# Reshaping a nanobody against bacterial glutaredoxin

The target is a bacterial glutaredoxin, a small protein of thiol-disulfide exchange.

Target sequence: MNAKVIVYSTPSCPWCKRAKDYFKTNGIPFKDFDVSKDKAKAEEMVKKSGQMGVPVITIGSQVIVGFDKSKIDNLLGIH

Starting nanobody: EVQLLESGGGEVQPGGSLRLSCAASGFTISKRSMSWYRQAPGKQREWVSTIWVDGWTFYAESVKGRFTISRDNAKNTLYLQMSSLRAEDTAVYYCARPQDEDEFFHFGTELVWGQGTLVTVKP

This is the structural model for those sequences.
Amino acid sequence: MNAKVIVYSTPSCPWCKRAKDYFKTNGIPFKDFDVSKDKAKAEEMVKKSGQMGVPVITIGSQVIVGFDKSKIDNLLGIH
Amino acid sequence: EVQLLESGGGEVQPGGSLRLSCAASGFTISKRSMSWYRQAPGKQREWVSTIWVDGWTFYAESVKGRFTISRDNAKNTLYLQMSSLRAEDTAVYYCARPQDEDEFFHFGTELVWGQGTLVTVKP
């Protein structure tokens, strides 16, 4: 299955954990990249989002900085 | 008491170079991620560059290839070497680090800021 949700995260990031837990609870498959251990993925995150903060969540072509639940729900059709 | 003190700003011609310094006190800069931000007149503060604890460096696309972030741990000082300067680089430049001890910035993290140093690129 080609995942449409990507999370750029670090292990110590509380909002990253909250976002990942939300996707798991709603049965949404996602890829998780630990940017603290992967410079290439950290650079990818910065290129997509223009900034250094985590989480960065991509849903298709949309880039979301932080855990914006409203926007995520809208993009994924979650009520 | 944590303090960040920027210096090295000034007036420079297009295509010129400057090196900014950020003297840190109250903490050891080699144990923290450190960043440069800038704020042009009438604009929001924007991220420029970050050096991570383990020495990885990151740059905003607009400055990549022209600016270099570095640090001198013996002097507890962060640097930004700027070259090929352009009019759009005119801004007050700030150094910053996360308030907490996280090695990476995360959403909701407050930053500790310096006072800023003005860089003006003139014709």

Residues are numbered sequentially along each chain, without an antibody numbering scheme. All structures and outcomes here are computed, and none has been tested by experiment.

The starting design meets the target in two areas. In one, framework W47 lies against target V46 and M52, and CDR2 spreads alongside it: T50 on target M52, W52 on V35 and S36, W56 on D38 and K39, and F58 on M52 and the helical residues K39, A42 and E43. In the other, CDR3 places F104 on target T10, H106 on C13, and F107 on W15 and G66. The backbones of binder F105 and F107 hydrogen-bond to that of target V54.

Each round alters the working design, the best one so far, and is judged against it.

## Round 1: W56Y

Tyrosine replaces CDR2 W56, which rests on target D38 and K39. The replacement is computed to be favorable and is kept.

Y56 still touches target K39 and now packs against and hydrogen-bonds to E43. Binder W52 shifts from target V35 and S36 to K39, and binder D54 gains a salt bridge to that lysine. The smaller ring probably lets CDR2 settle along the helix.

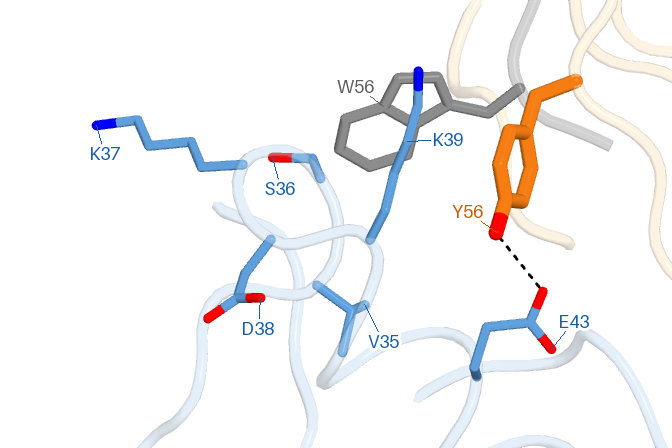
W56Y near target D38, K39 and E43, with the old side chain gray, the new one orange and target residues blue. Only one of the repeated predictions is pictured each time, with dashes for its possible hydrogen bonds; the text goes by what most predictions agree on, which may be fewer bonds.

## Round 2: T50L and F104H

CDR2 T50 touches target M52, while CDR3 F104 now sits among target T10, V35, A42, M45, M52 and V54. The calculation strongly disfavors the pair, which is dropped.

L50 keeps the methionine contact. H104 hydrogen-bonds to the backbone of target M52 but loses V35, A42 and M45. A polar ring may suit this largely nonpolar pocket poorly, although L50 could share the blame.

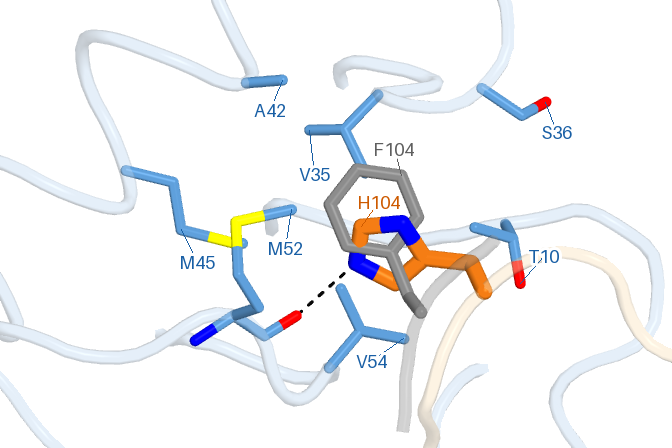
F104H among target T10, V35, A42, M45, M52 and V54.

## Round 3: F105L

In CDR3, F105 touches target G53 and pairs its backbone with those of M52 and V54. Leucine here is predicted to strengthen binding and joins the working design.

L105 retains the contact with target G53 and the bond to V54. A position that works through its backbone may have little use for a bulky ring, but the contacts do not explain the gain.

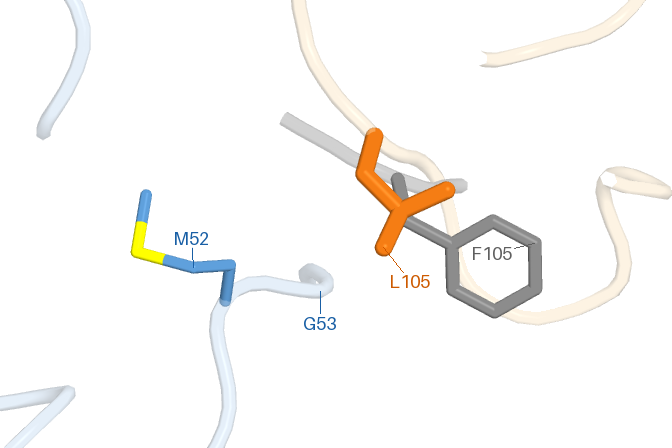
F105L beside target M52 and G53.

## Round 4: D54W, F104S, H106L and F107L

CDR2 D54 forms the salt bridge with target K39. In CDR3, F104 touches target T10 and S36, H106 covers S12, C13 and P14, and F107 meets G66 and bonds to V54. By the model, this variant is far less likely to bind, and it is discarded.

No reliable placement emerges. Losing the charge pair and much of CDR3's aromatic surface at once is a plausible cause.

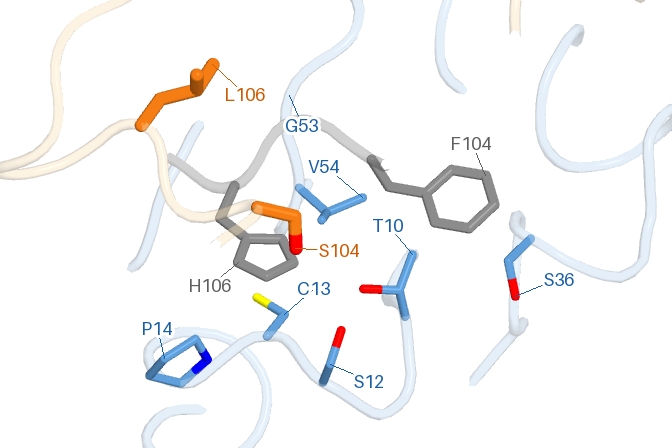
H106L and F104S, laid onto the earlier design's pose, near target T10, S12, C13, P14 and S36.

## Round 5: Y56F and F107Q

Binder Y56 lies on target K39 and E43, hydrogen-bonding to the latter, and binder F107 contacts target G66 and the V54 backbone. Together the replacements are computed to be highly unfavorable, so the working design stands.

F56 keeps its packing without the hydrogen bond. Q107 preserves the old contacts, reaches target W15 and bonds to the backbone of target F67. The missing hydroxyl or the cost of desolvating an amide may matter in this setting, but the contacts hardly account for so large a loss.

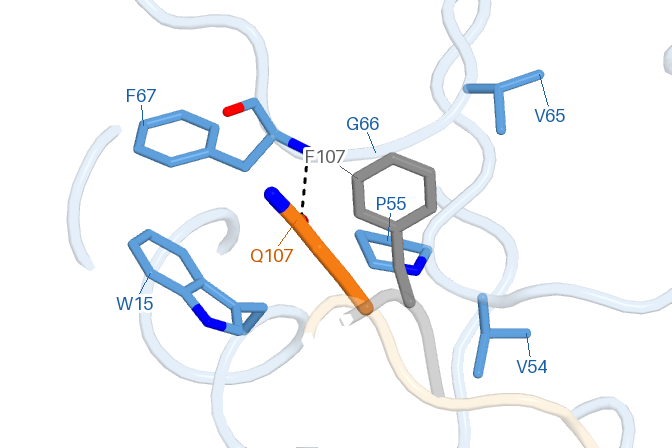
F107Q with target W15, V54, G66 and F67.

## Round 6: F58W, L105E, H106Q and F107W

CDR2 F58 rests on target A42, E43 and M52. In CDR3, L105 and F107 hold the backbone of target V54, and H106 covers S12 through P14. The combination is predicted to weaken binding greatly and is set aside.

The model cannot place this variant with confidence. Larger rings might crowd the interface, and glutamate might bury an unpaired charge.

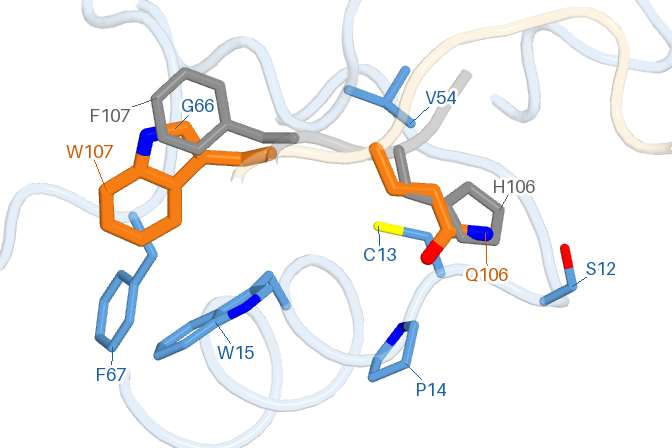
F107W and H106Q near target S12, C13, P14, W15 and G66.

## Round 7: W52L, Y56F, F58L and F107Q

The pair from round 5 returns with replacements at binder W52, which touches target K39 and M52, and F58, which touches target A42, E43 and M52. The calculation favors the set, and all four are carried forward.

L52 keeps target K39, F56 keeps K39 and E43, and L58 keeps all its predecessor's partners. Q107 rests on target W15. Elsewhere, binder E61 reaches target K47, and binder F104 regains target V35 and A42.

Since Y56F and F107Q fare badly without them, one or both leucines make the difference. A slimmer CDR2 may give F104 room to enter its pocket.

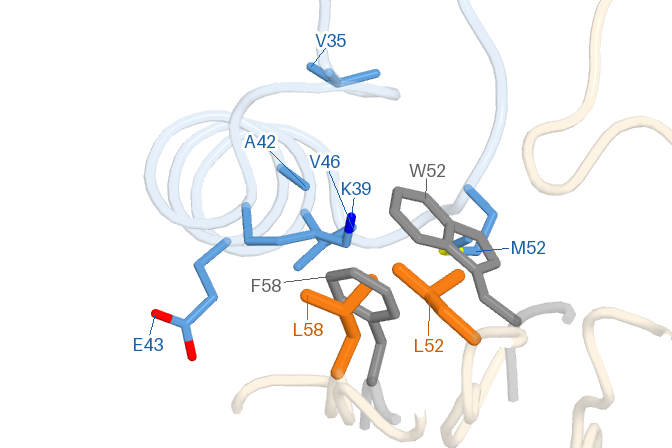
F58L and W52L against target K39, A42, E43 and M52.

## Round 8: T50D, F56M, Y59R and F104R

In CDR2, T50 touches target M52, F56 lies on K39 and E43, and Y59 grazes V46. Binder F104 fills the pocket around target M45. The model rates this variant much less likely to bind, and nothing is kept.

There is no dependable pose to inspect. Charges at binder positions 50 and 104 would face nonpolar surface, a likely penalty, though the individual effects cannot be separated.

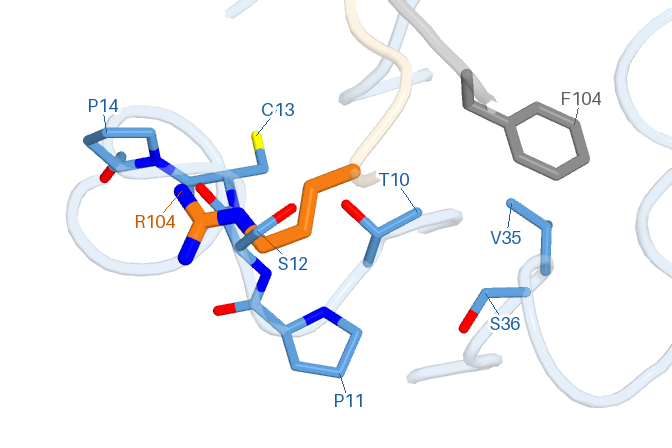
F104R, laid onto the earlier design's pose, near target T10, S12, V35 and S36.

## Round 9: L52I and Y59L

Binder L52 leans on target K39, and Y59 only brushes target V46. These replacements are computed to be unfavorable and are dropped.

I52 makes no lasting contact, while L59 remains as marginal as the tyrosine. Branching nearer the backbone may keep isoleucine from reaching the lysine, but Y59L could also contribute.

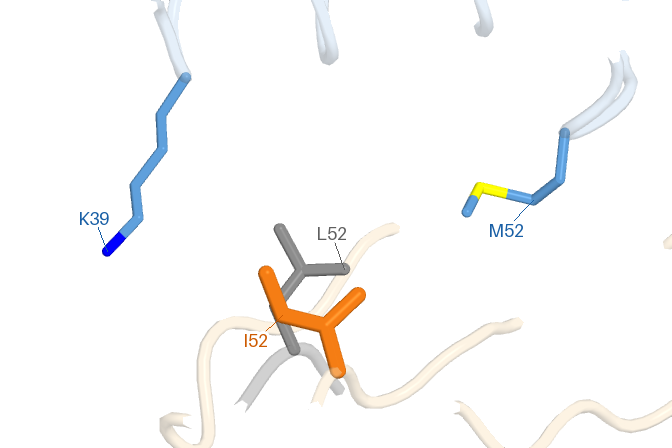
L52I near target K39 and M52.

## Round 10: F56I

Binder F56 spans target K39 and E43, a helical turn apart. Isoleucine is predicted to weaken binding, so phenylalanine stays.

I56 reaches only target K39. It seems too short to cover the aliphatic stems of both charged side chains.

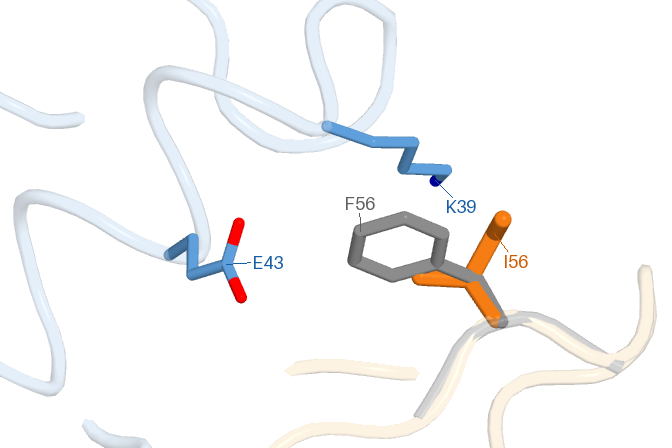
F56I beside target K39 and E43.

## Round 11: L58F, F104Q, H106Y and Q107W

Binder L58 touches target A42, E43 and M52. In CDR3, F104 occupies its pocket, H106 meets target C13 and P14, and Q107 meets W15. This set is heavily disfavored by the calculation and is not retained.

F58 has the same partners as leucine, and W107 packs against target V54, V65 and G66. However, Q104 loses steady contact, Y106 merely skims target G53 and V54, and L105 loses a backbone bond to target M52. The middle of CDR3 appears to loosen more than the tryptophan can offset.

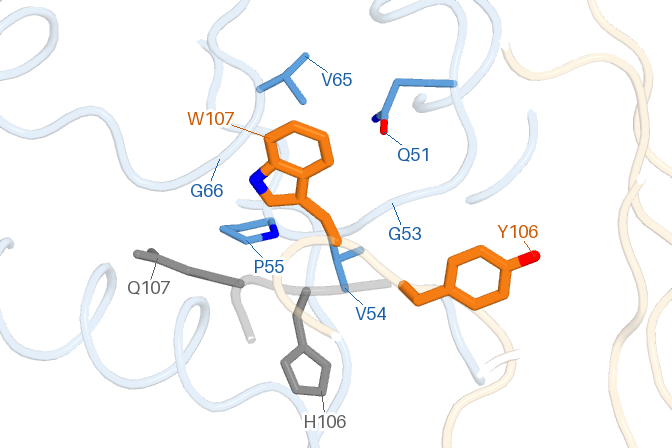
Q107W and H106Y near target G53, V54, V65 and G66, with the old binder laid onto the new pose.

## Round 12: L58I

Binder L58, lying on target A42, E43 and M52, is exchanged for its isomer. Predicted binding weakens sharply, and leucine remains.

I58 touches target V46 and M52, leaving A42 and E43. The framework also suffers, as W47 loses target G50 and E61 loses target K47. With size unchanged, shape is the likely cause: the relocated branch may shift how this whole face sits.

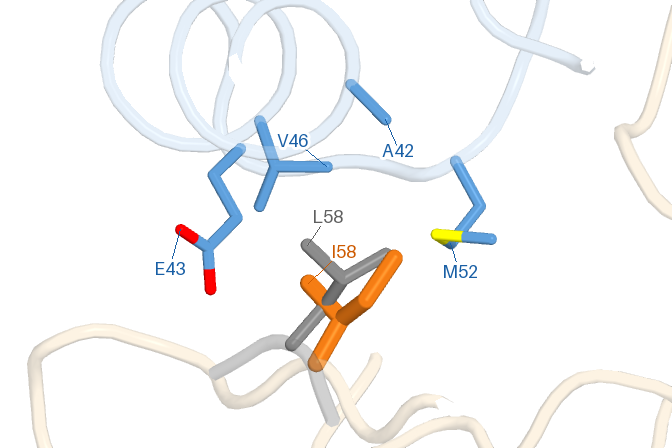
L58I among target A42, E43, V46 and M52.

## Round 13: F56I and D102E

Binder F56 covers target K39 and E43, and CDR3 D102 hydrogen-bonds to target S12. The variant is less likely to bind, by the model, and is left behind.

E102 preserves its bond, while I56 again misses target E43. Round 10 suggests that the isoleucine is enough to explain the decline.

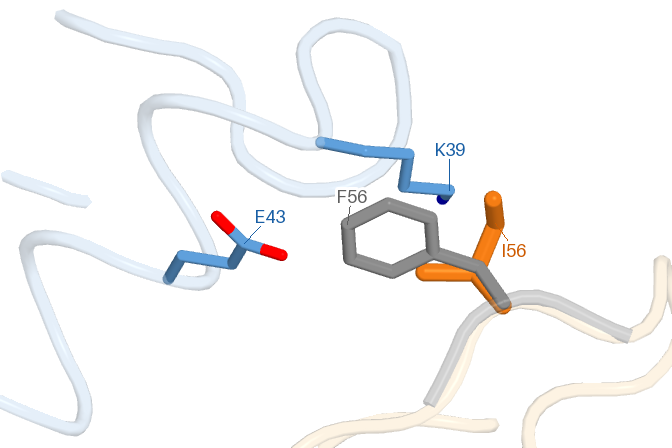
F56I with target K39 and E43.

## Round 14: D100G and T109E

Neither D100 nor T109, both in CDR3, touches the target consistently. The calculation favors their replacement, and both changes enter the working design.

The new residues make no steady contact either. Yet binder D102 now packs against and hydrogen-bonds to target T10, and F104 reaches target V54, while L58 loses its packing on target A42 and L105 on M52. The benefit is probably indirect, perhaps through glycine's backbone freedom or the relocated negative charge.

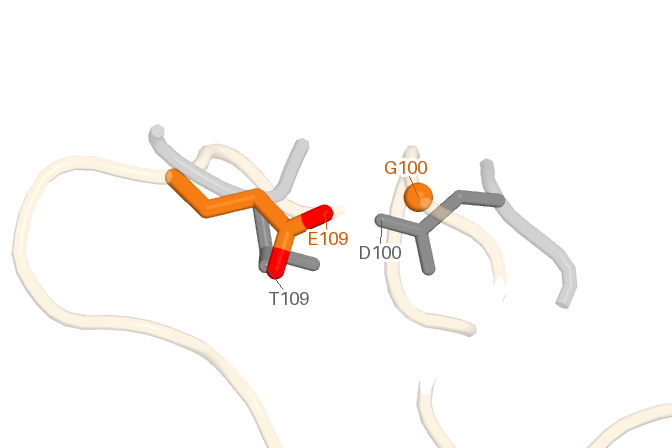
D100G and T109E, with no target residue near enough to be drawn.

## Round 15: L58W

Binder L58 now rests on target E43 and M52. Tryptophan is computed to be very unfavorable and is not adopted.

W58 adds target A42, but binder F56 loses target E43, E61 loses K47, and H106 loses P14. Binder K64 also comes close to the like-charged target K47. The large ring seems to gain its contact by displacing the rest of the interface.

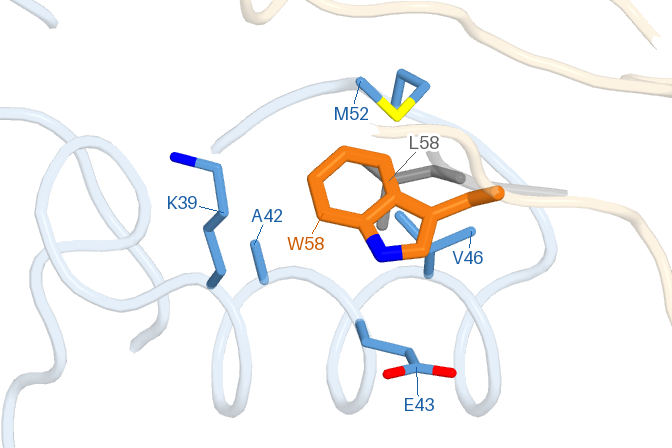
L58W against target A42, E43, V46 and M52.

## Round 16: F56D and L105A

Binder F56 lies across target K39 and E43, and L105 pairs with the backbone of target M52 and V54. The calculation disfavors this variant, leaving the working design unchanged.

A105 keeps the backbone bonds, but D56 scarcely reaches target K39, and binder D102 loses its packing on target T10. Aspartate offers little nonpolar surface and may be repelled by target E43, though a cost from the alanine cannot be excluded.

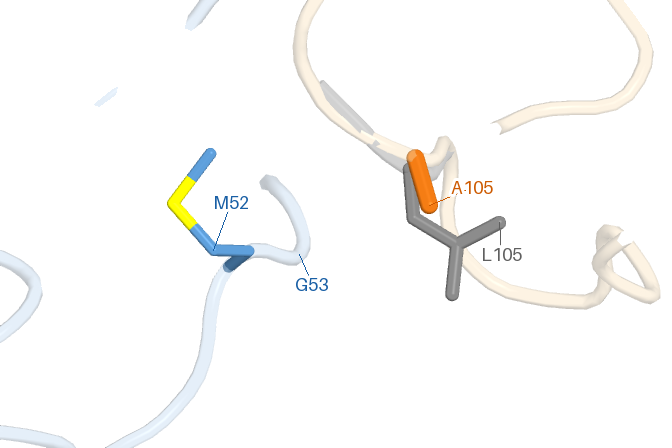
L105A beside target M52 and G53.

## The resulting design

The best design is the one from round 14: EVQLLESGGGEVQPGGSLRLSCAASGFTISKRSMSWYRQAPGKQREWVSTILVDGFTLYAESVKGRFTISRDNAKNTLYLQMSSLRAEDTAVYYCARPQGEDEFLHQGEELVWGQGTLVTVKP

It carries W52L, W56F, F58L, D100G, F105L, F107Q and T109E. By the model, it is far more likely to bind than the starting nanobody, and its interface is predicted with confidence.

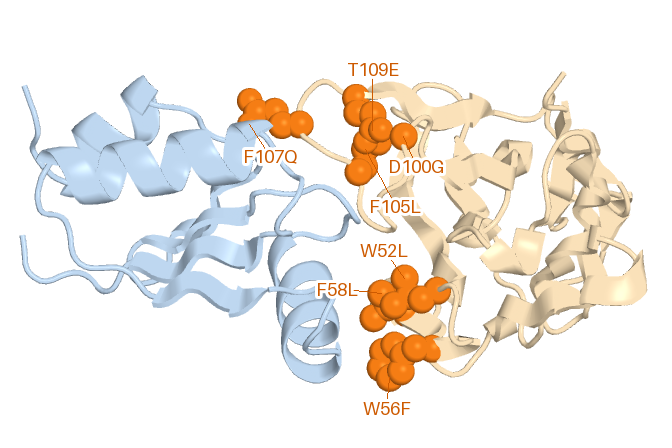
The whole final complex, with the target pale blue, the binder pale orange and side chains that differ from the start as orange spheres.

## What this target wants from a binder

Along the target helix from K39 to K47, the predictions favor moderately sized nonpolar side chains: leucines at binder positions 52 and 58, and a six-membered aromatic ring at 56 spanning target K39 and E43. Binder D54 pairs with target K39 and E61 rests on K47, while binder W47, T50, L58 and F104 surround target M52.

In CDR3, they favor phenylalanine at 104, in the pocket lined by target V35, A42, M45, M52 and V54. Every variant that replaces it fares much worse, although each carries other changes too. Binder L105 and Q107 pair with the target backbone at V54, and Q107, favored only alongside the CDR2 leucines, also meets target W15, G66 and F67. Polar D102 and H106 of the binder cover the target stretch from T10 to P14, and G100 with E109 appears to help without direct contact.

The predictions argue against isoleucine or tryptophan at binder position 58, short side chains at 56 and, less certainly, polar or charged ones at 104. They favor a side chain that lets its neighbors stay seated over one that gains a contact at their expense.